Interviewer: The target is an oxidoreductase from Actinomycetes, possibly just one domain of it: DFAPGDRVEIRGPLGGWFVWDTTAPDPVVLIGGGSGIVPLAAMVRERHRTGAKALFRLLYSVRTPADRYYRTELGPAADPGVDVFVAYTRTAPDGSTRGPKRLGVADLNTHGLPPEFAPVCFVCGPTGFVETAADALLALGHDPARIRTERYGAGGRR

The starting design is a 64-residue minibinder: RPPDFTATATLEEDPDNPDILVAEFEHGGNDWEAELDLETEILAVEVDDDNQFYTFPFEITKLR

Folding the sequences together gives this model.
């Protein structure tokens, strides 16, 4: 339970980091699983704050609609240069035509960017999610030097 | 990657985002900002250095 005025200890970093050049024109693909969405949402927020114009395509994998974070911030009306696709793995919202399944190559092909655009790809989430998404990007022809991966999630959980 | 460190800070409301608490601290000659999402209780720590935006996973512990 955290509240304004609380004194806290902050320890880290608990792994690697992502670096994004806010002035670079390169398009960006963001792929987040579960709590791995947190640093990616921070990147979207920074894009908005700085006025950067690089195209962002965010694919957010989450189990159910109730588990989804950042609904308003990552909503459809938030920013025209940021496209957000949510992939549900356990339960999809009513009316969804995709159905529940893990994020895969077809999703990246439809909602990401082709490798010809040379996007920088940031992938964050549990280890299995990251390995699967990175493999899918490679299968689509993305340059390994442009794929950044980090394991992000609750330590010792899931 | 940067070496591990520990900092202390005071959480404050973010006037632009009421679901987030923020804390600022200095380390290594840079000003850092921690953002704690109250709904998720997940912490993102950021530093903005020469047009490069860094985000890092950190852990947070209440002192009092």
């Amino acid at each position: 339970d955290f509240a304004p005025g609380d004194r806290v200890e902050i320890r880290g970093p608990l792994g690697g980091w992502f670096v994004w050049d806010t002035t670079a024109p390169d398009p960006v693909v963001l792929i987040g699983g579960g709590s791995g969405i947190v640093p990616l949402a921070a990147m979207v927020r920074e894009r908005h704050r700085t006025g950067a114009k690089a195209l962002f395509r965010l694919l957010y994998s989450v189990r159910t609609p109730a588990d989804r974070y950042y609904r308003t911030e990552l909503g459809p009306a938030a920013d025209p240069g940021v496209d957000v696709f949510v992939a549900y793995t356990r339960t999809a919202p009513d009316g969804s035509t995709r159905g529940p399944k893990r994020l895969g190559v077809a999703d990246l092909n439809t909602h990401g960017l082709p490798p010809e655009f040379a996007p920088v790809c940031f992938v964050c989430g549990p280890t299995g999610f990251v390995e699967t998404a990175a493999d899918a990007l490679l299968a689509l022809g993305h340059d390994p030097a442009r794929i950044r991966t980090e394991r992000y999630g609750a330590g010792g959980r899931r | 990657r940067p070496p591990d460190f520990t900092a202390t800070a005071t959480l404050e409301e973010d006037p632009d985002n009421p679901d987030i608490l923020v804390a600022e601290f200095e380390h290594g000659g840079n000003d850092w900002e921690a953002e704690l999402d109250l709904e998720t209780e997940i912490l993102a720590v950021e530093v903005d250095d020469d047009n490069q935006f860094y985000t890092f996973p950190f852990e947070i512990t209440k002192l009092r």

Where do they meet?

Designer: The binder's first and last strands pair with the target's strand around Val8 to Arg11, and its fifth strand pairs with the target's Phe18 and Trp20. Other binder side chains reach the target's Phe2, Trp17 and the helical stretch from Val38 to Glu46. None of these binders has been made or assayed, so every structure and outcome is a prediction. Each trial swaps binder residues in the template, meaning the best design so far.

Interviewer: The opening trial is Q52K/F56S. The binder's Gln52 rests on the target's Val19, and its Phe56 on the target's Pro13 and Trp17.

Designer: The pair is predicted to stabilize the complex greatly, and becomes the template. Lys52 adds a salt bridge to the target's Asp21, while Ser56 hydrogen-bonds to the target's Gly16 backbone. The binder's Trp32 and Phe58 now reach the target's Trp17, perhaps using the vacated space. Either swap could be responsible.

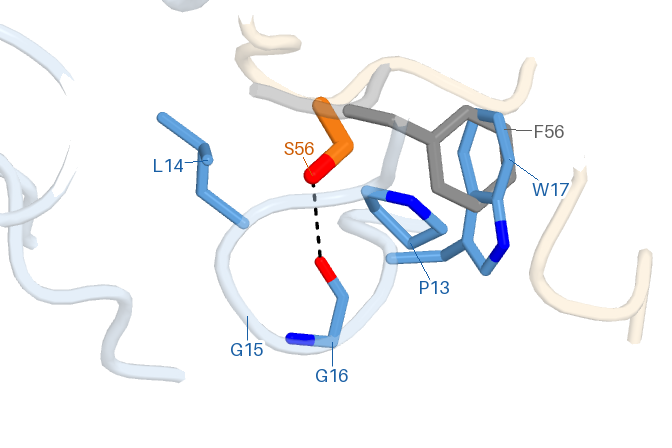
F56S beside the target's Pro13 to Trp17, with the old side chain gray, the new one orange and target residues blue. In every panel, a dashed line is a polar contact in that particular model; the text follows the consensus of the predictions, so the two can differ.

Interviewer: What about F5K? The binder's Phe5 pairs through its backbone with the target's Gly12.

Designer: Predicted affinity is essentially unchanged, so the template stands. Lysine makes the same backbone bond, which suggests the ring contributes little.

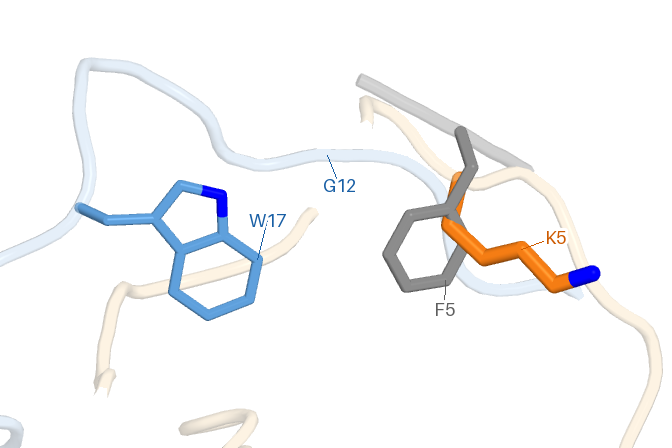
F5K near the target's Gly12 and Trp17.

Interviewer: Take A7L/A44P/K52L. Ala7 pairs with and touches the target's Ile10, Ala44 grazes its Val38 and Pro39, and Lys52 bridges to its Asp21.

Designer: This is expected to be a much weaker binder. Leu7 keeps the old contacts and Pro44 meets the target's Val38 and Ala42, but Leu52 cannot form the salt bridge. Proline may also distort the binder's fourth strand, and these effects can't be separated.

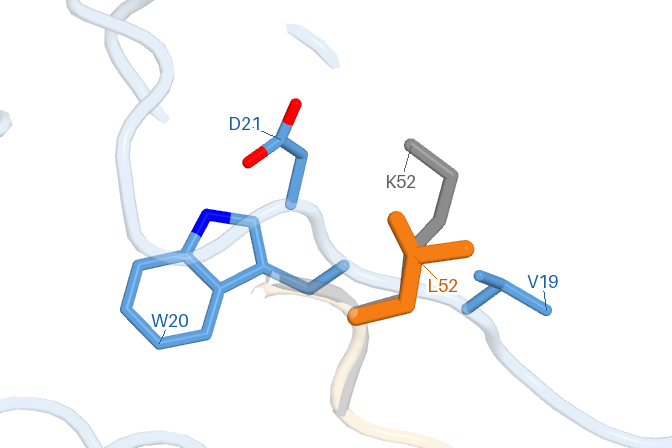
K52L beside the target's Val19, Trp20 and Asp21.

Interviewer: And F58V? The binder's Phe58 lies across the target's Ile10 to Pro13 and touches its Trp17.

Designer: That is predicted to weaken binding. Valine reaches only the target's Ile10 and Gly12. The binder's Phe5 picks up nearby contacts, but apparently cannot replace a broad ring at position 58.

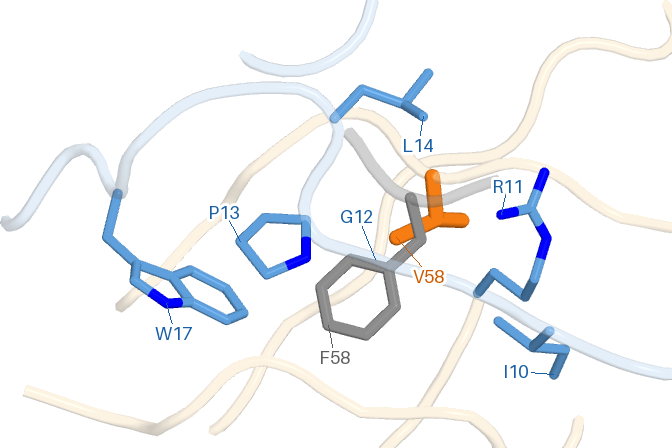
F58V with the target's Ile10 to Leu14 and Trp17.

Interviewer: What does K52A do? The binder's Lys52 sits on the target's Val19 and pairs its charge with the target's Asp21.

Designer: Predicted affinity is lower. Alanine only brushes the target's Val19 and Trp20. With nothing else swapped, lysine's reach, its charge or both seem to matter.

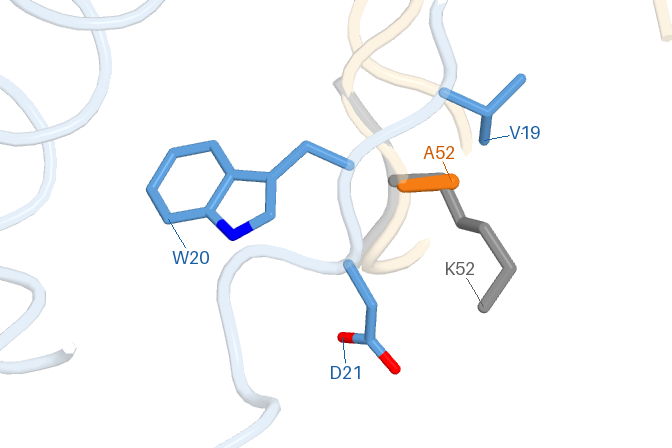
K52A beside the target's Val19, Trp20 and Asp21.

Interviewer: Now L11R/E41R. Leu11 nestles against the target's Phe2 and Val8 and makes backbone bonds to its Gly5 and Asp6. Glu41 touches the target's Phe2, near its similarly charged Asp1.

Designer: The pair is predicted to destabilize the complex severely. No reliable bound arrangement emerges, so I can't describe new contacts. Forcing arginine into the greasy patch at position 11 is a plausible cause, though E41R may contribute.

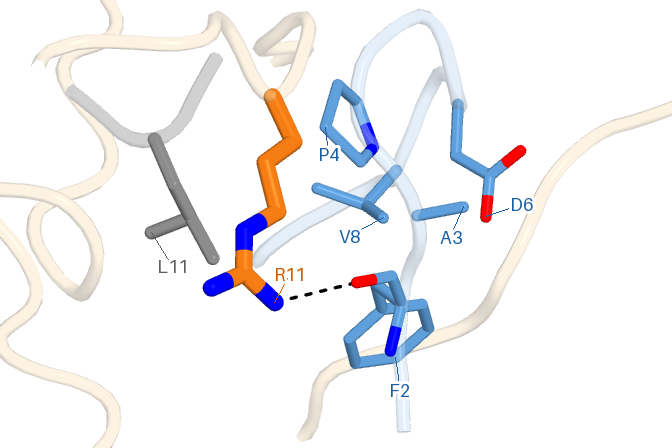
L11R near the target's Phe2, Asp6 and Val8.

Interviewer: How about E13F/E59P? Glu13 leans on the target's Pro4, and Glu59 pairs backbones with its Arg11.

Designer: Predicted affinity is far lower. Phe13 still touches the target's Pro4, but Pro59 loses the backbone pairing. Proline has no amide hydrogen to donate, making it the likelier culprit, although it isn't tried alone.

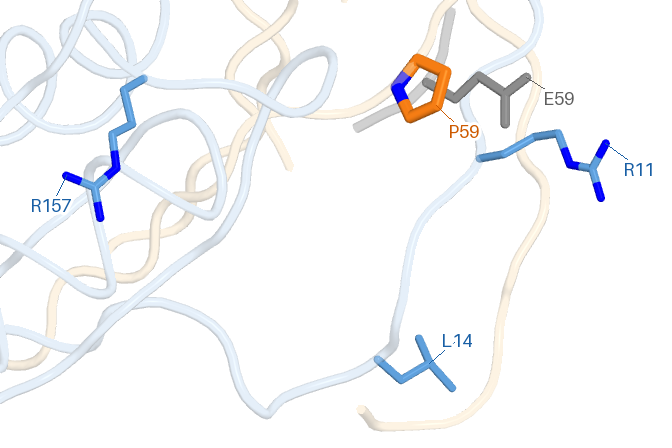
E59P near the target's Arg11, Leu14 and Arg157.

Interviewer: Consider T55V. The binder's Thr55 pairs with the target's Phe18 and sits against that residue, Pro39 and Met43.

Designer: It is predicted to strengthen binding, and is carried forward. The contacts stay the same. Valine has threonine's shape with a methyl replacing the hydroxyl, which probably suits these nonpolar neighbors better.

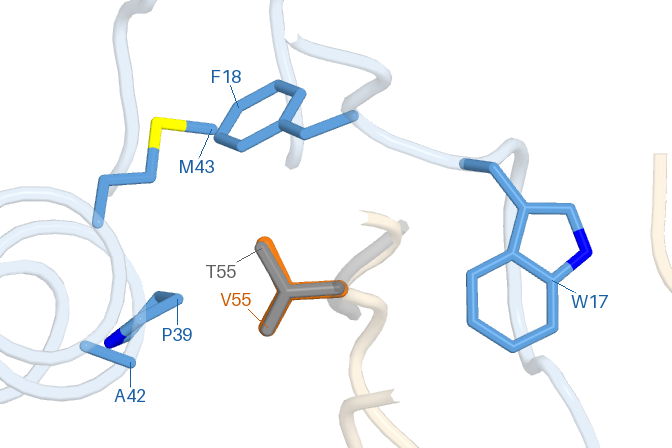
T55V among the target's Phe18, Pro39 and Met43.

Interviewer: What of F5L/L11F? Phe5 has its backbone bond to the target's Gly12, and Leu11 its contacts with the target's Phe2, Gly5, Asp6 and Val8.

Designer: A weaker binder is expected. Leu5 keeps its bond, but Phe11 loses the target's Phe2 and Asp6, and the binder's Leu21 also leaves that Phe2. Since position 5 tolerated lysine, I suspect the ring fits poorly at 11.

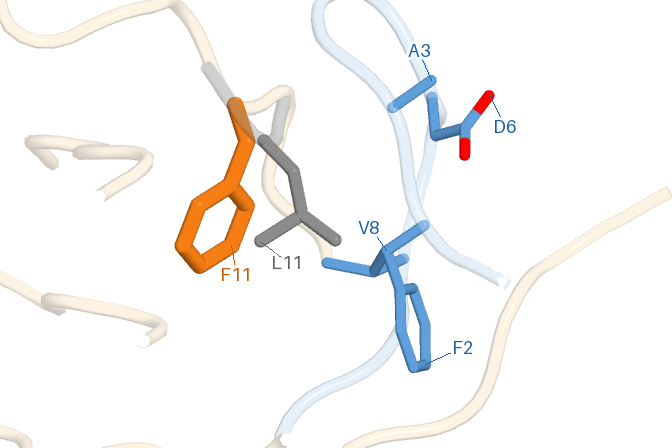
L11F with the target's Phe2, Asp6 and Val8.

Interviewer: Then T10S/L36V, where Thr10 touches the target's Gly5 and Leu36 its Phe2.

Designer: These are predicted to weaken binding sharply. Ser10 finds a hydrogen bond to the target's Arg7, while Val36 hardly reaches its Phe2. Lost nonpolar contact may explain it, or serine's lower preference for strands.

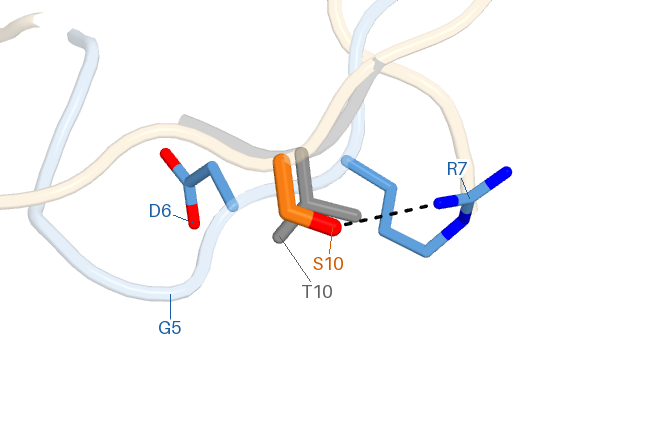
T10S beside the target's Gly5, Asp6 and Arg7.

Interviewer: And W32R/E35S? Trp32 lies against the target's Trp17, and Glu35 forms a salt bridge with its Arg45.

Designer: That combination is predicted to destabilize the complex. Neither new residue holds a lasting contact with the target. An aromatic contact and a charge pair vanish together, so either loss could matter.

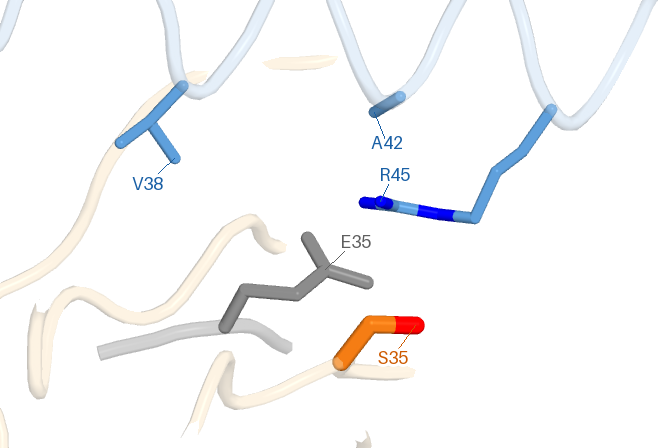
E35S near the target's Val38, Ala42 and Arg45.

Interviewer: What happens with F53S/Y54W? Phe53 pairs with the target's Trp20 and presses on its Ala42, Met43 and Glu46. Tyr54 covers the target's Trp17 and Val19.

Designer: Predicted affinity drops steeply. Trp54 keeps both neighbors, but Ser53 touches only the target's Glu46 and loses the backbone pairing. Stripping the large side chain from that helix is the likely cost, though tryptophan isn't cleared.

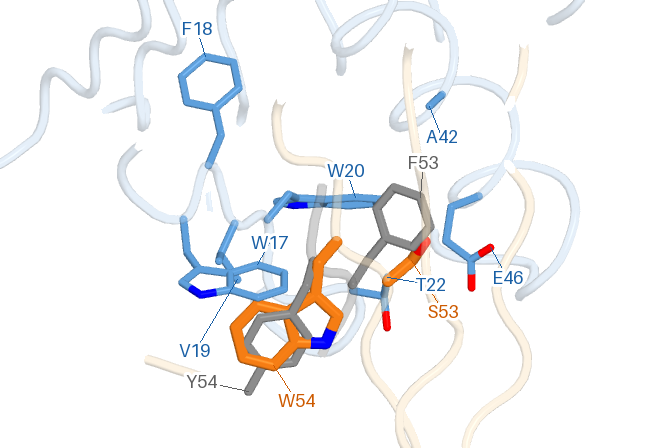
F53S/Y54W with the target's Trp17 to Trp20, Ala42 and Glu46.

Interviewer: What about Y54V alone, at that same spot on the target's Trp17 and Val19?

Designer: It is expected to be a far weaker binder. Valine still touches both, and the binder's Pro2 loses a backbone hydrogen bond to the target's Trp17. The contacts hardly explain so large a drop, but valine may cover less surface than the ring.

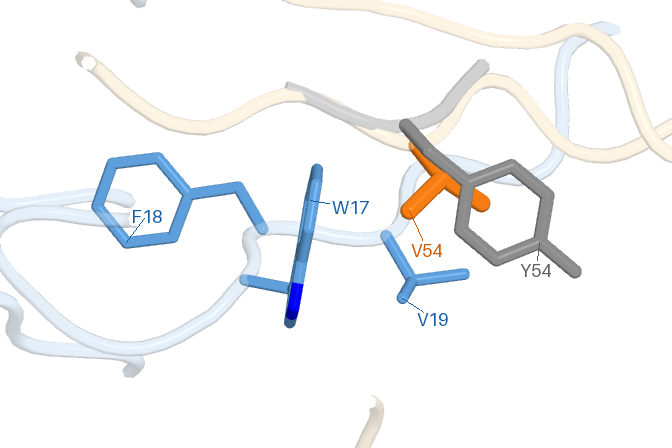
Y54V beside the target's Trp17, Phe18 and Val19.

Interviewer: Take R1K/E59D. Arg1 skims the target's Trp17 and Val19. Glu59 touches the target's Leu14 and holds its Arg11 by backbone pairing and a salt bridge.

Designer: Predicted affinity is about level, and the template stays. Lys1 makes no persistent contact. Asp59 loses the salt bridge but keeps the backbone pairing, which, alongside the proline trial, suggests the backbone matters more.

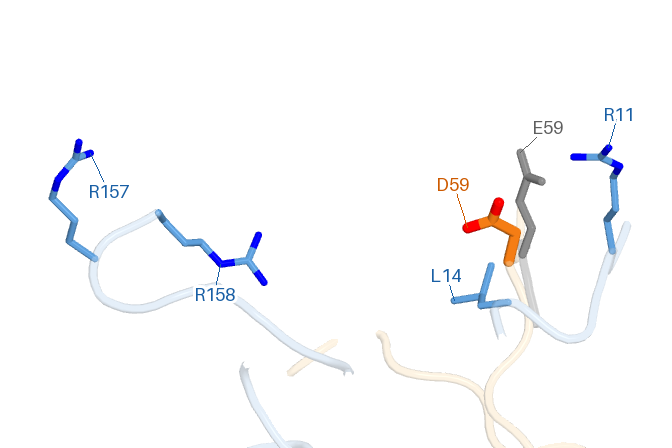
E59D near the target's Arg11, Leu14, Arg157 and Arg158.

Interviewer: Now F53L/P57Q. Phe53 pairs with the target's Trp20 and meets its Ala42, Met43 and Glu46, while Pro57 pairs with its Leu14.

Designer: Together they are predicted to stabilize the complex, giving a new template. Leu53 keeps all but the target's Ala42. Gln57 retains its pairing, packs against the target's Leu14 and Tyr152, and gains a backbone hydrogen bond to that tyrosine. Those additions could explain the gain.

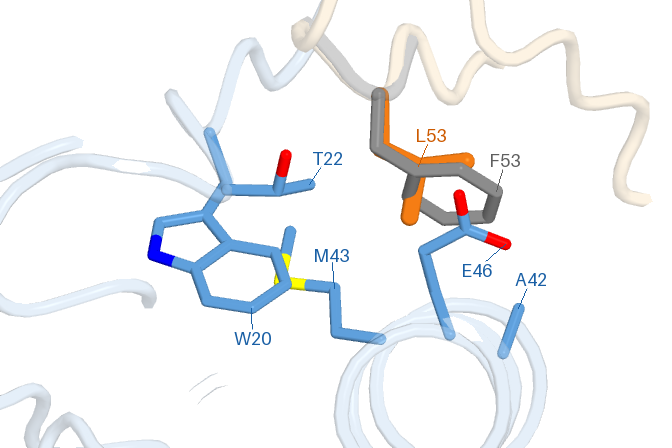
F53L with the target's Trp20, Ala42, Met43 and Glu46.

Interviewer: And the reverse, L53F? The binder's Leu53 pairs with the target's Trp20 and touches its Met43 and Glu46.

Designer: Predicted binding barely moves, so the template keeps leucine. Phenylalanine regains the target's Ala42, yet either hydrophobic side chain seems adequate. That points to P57Q as the source of the previous gain.

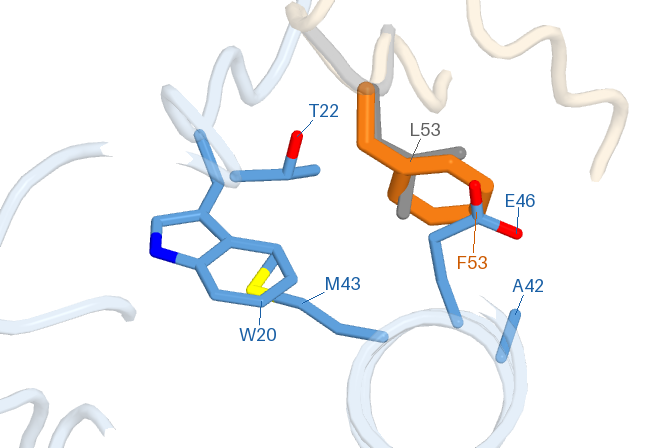
L53F with the target's Trp20, Ala42, Met43 and Glu46.

Interviewer: How does A9G/R64N fare? Ala9 pairs with the target's Val8, and Arg64 has no stable contact.

Designer: Predicted affinity is lower. Gly9 keeps the pairing and Asn64 just grazes the target's Asp6 and Arg7, while the binder's Asp37 and Thr40 lose hydrogen bonds to the target's Ser35. Glycine may loosen the strand, but that is an inference from a double swap.

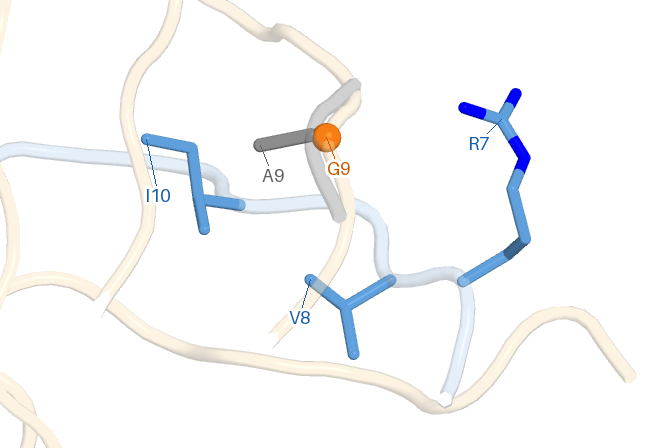
A9G beside the target's Arg7, Val8 and Ile10.

Interviewer: What of D48H/S56A? Asp48 bridges to the target's Arg49 but sits against its negative Glu46. Ser56 bonds to the target's Gly16 backbone and touches its Trp17.

Designer: No real change in binding is predicted, and neither is kept. His48 gives up the salt bridge, hydrogen-bonds to the target's Glu46 and touches its Thr22. Ala56 keeps only the target's Trp17. Serine's hydrogen bond looks dispensable, unless the swaps offset each other.

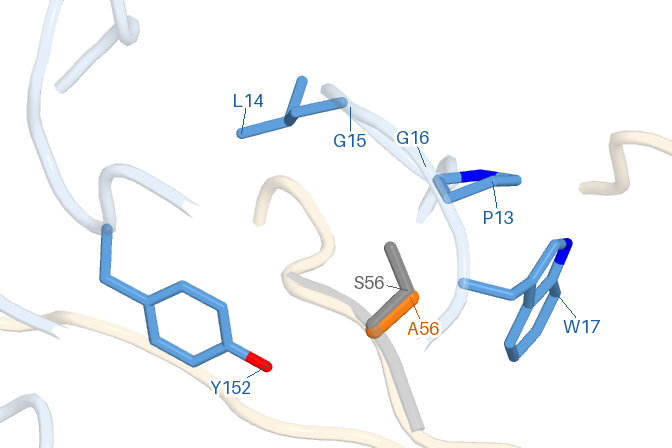
S56A near the target's Pro13 to Trp17 and Tyr152.

Interviewer: Consider R1D/A44W/L53F. Arg1 brushes the target's Trp17 and Val19, Ala44 touches its Pro39, and Leu53 lies on its Met43 and Glu46.

Designer: This is expected to be a stronger binder, and becomes the template. Asp1 settles against the target's Trp17, Trp44 spans its Val38, Pro39, Cys124 and Glu150, and Phe53 regains its Ala42. L53F alone was neutral, so tryptophan's wider coverage is an appealing explanation, but R1D could share the credit.

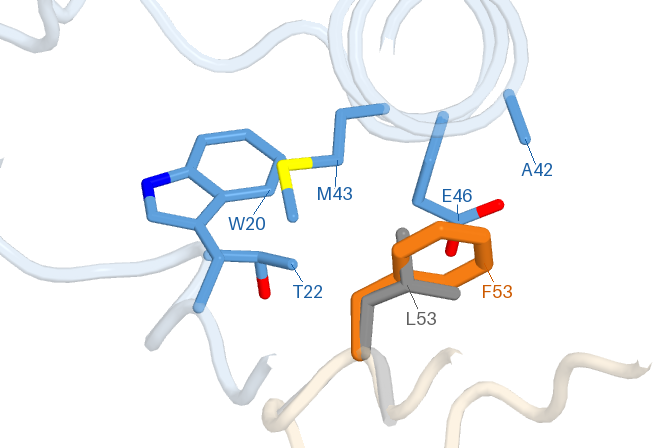
L53F near the target's Trp20, Thr22, Ala42, Met43 and Glu46.

Interviewer: Which design comes out best overall?

Designer: That last one, carrying R1D/A44W/Q52K/T55V/F56S/P57Q. Its interface is confidently modelled, and its predicted affinity is far higher than the starting design's. Its sequence is: DPPDFTATATLEEDPDNPDILVAEFEHGGNDWEAELDLETEILWVEVDDDNKFYVSQFEITKLR

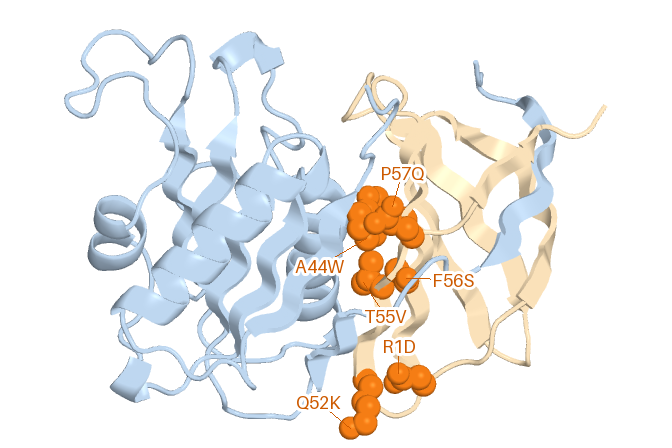
The whole final complex, with the target pale blue, the binder pale orange and side chains that differ from the start as orange spheres.

Interviewer: So what does this target want from a binder?

Designer: The predictions favor intact backbone pairing along the binder's first, fifth and last strands, supported by well-fitted nonpolar side chains. The clearest cases are Tyr54 over the target's Trp17 and Val19, Phe58 across its Ile10 to Pro13, and Val55 against its Phe18 and Pro39. They also favor binder Lys52 facing the target's Asp21, leucine or phenylalanine at 53, and Gln57 near the target's Tyr152.

From combined swaps, and so less certainly, they favor binder Leu11 and Leu36 on the target's Phe2, a small residue at 56, tryptophan at 32 and 44, and Glu35 opposite the target's Arg45. Binder position 5 appears tolerant. The predictions argue against shrinking the rings at 54 and 58 or cutting back Lys52 and, more tentatively, against serine at 53, arginine or phenylalanine at 11, glycine at 9 and proline at 44 or 59.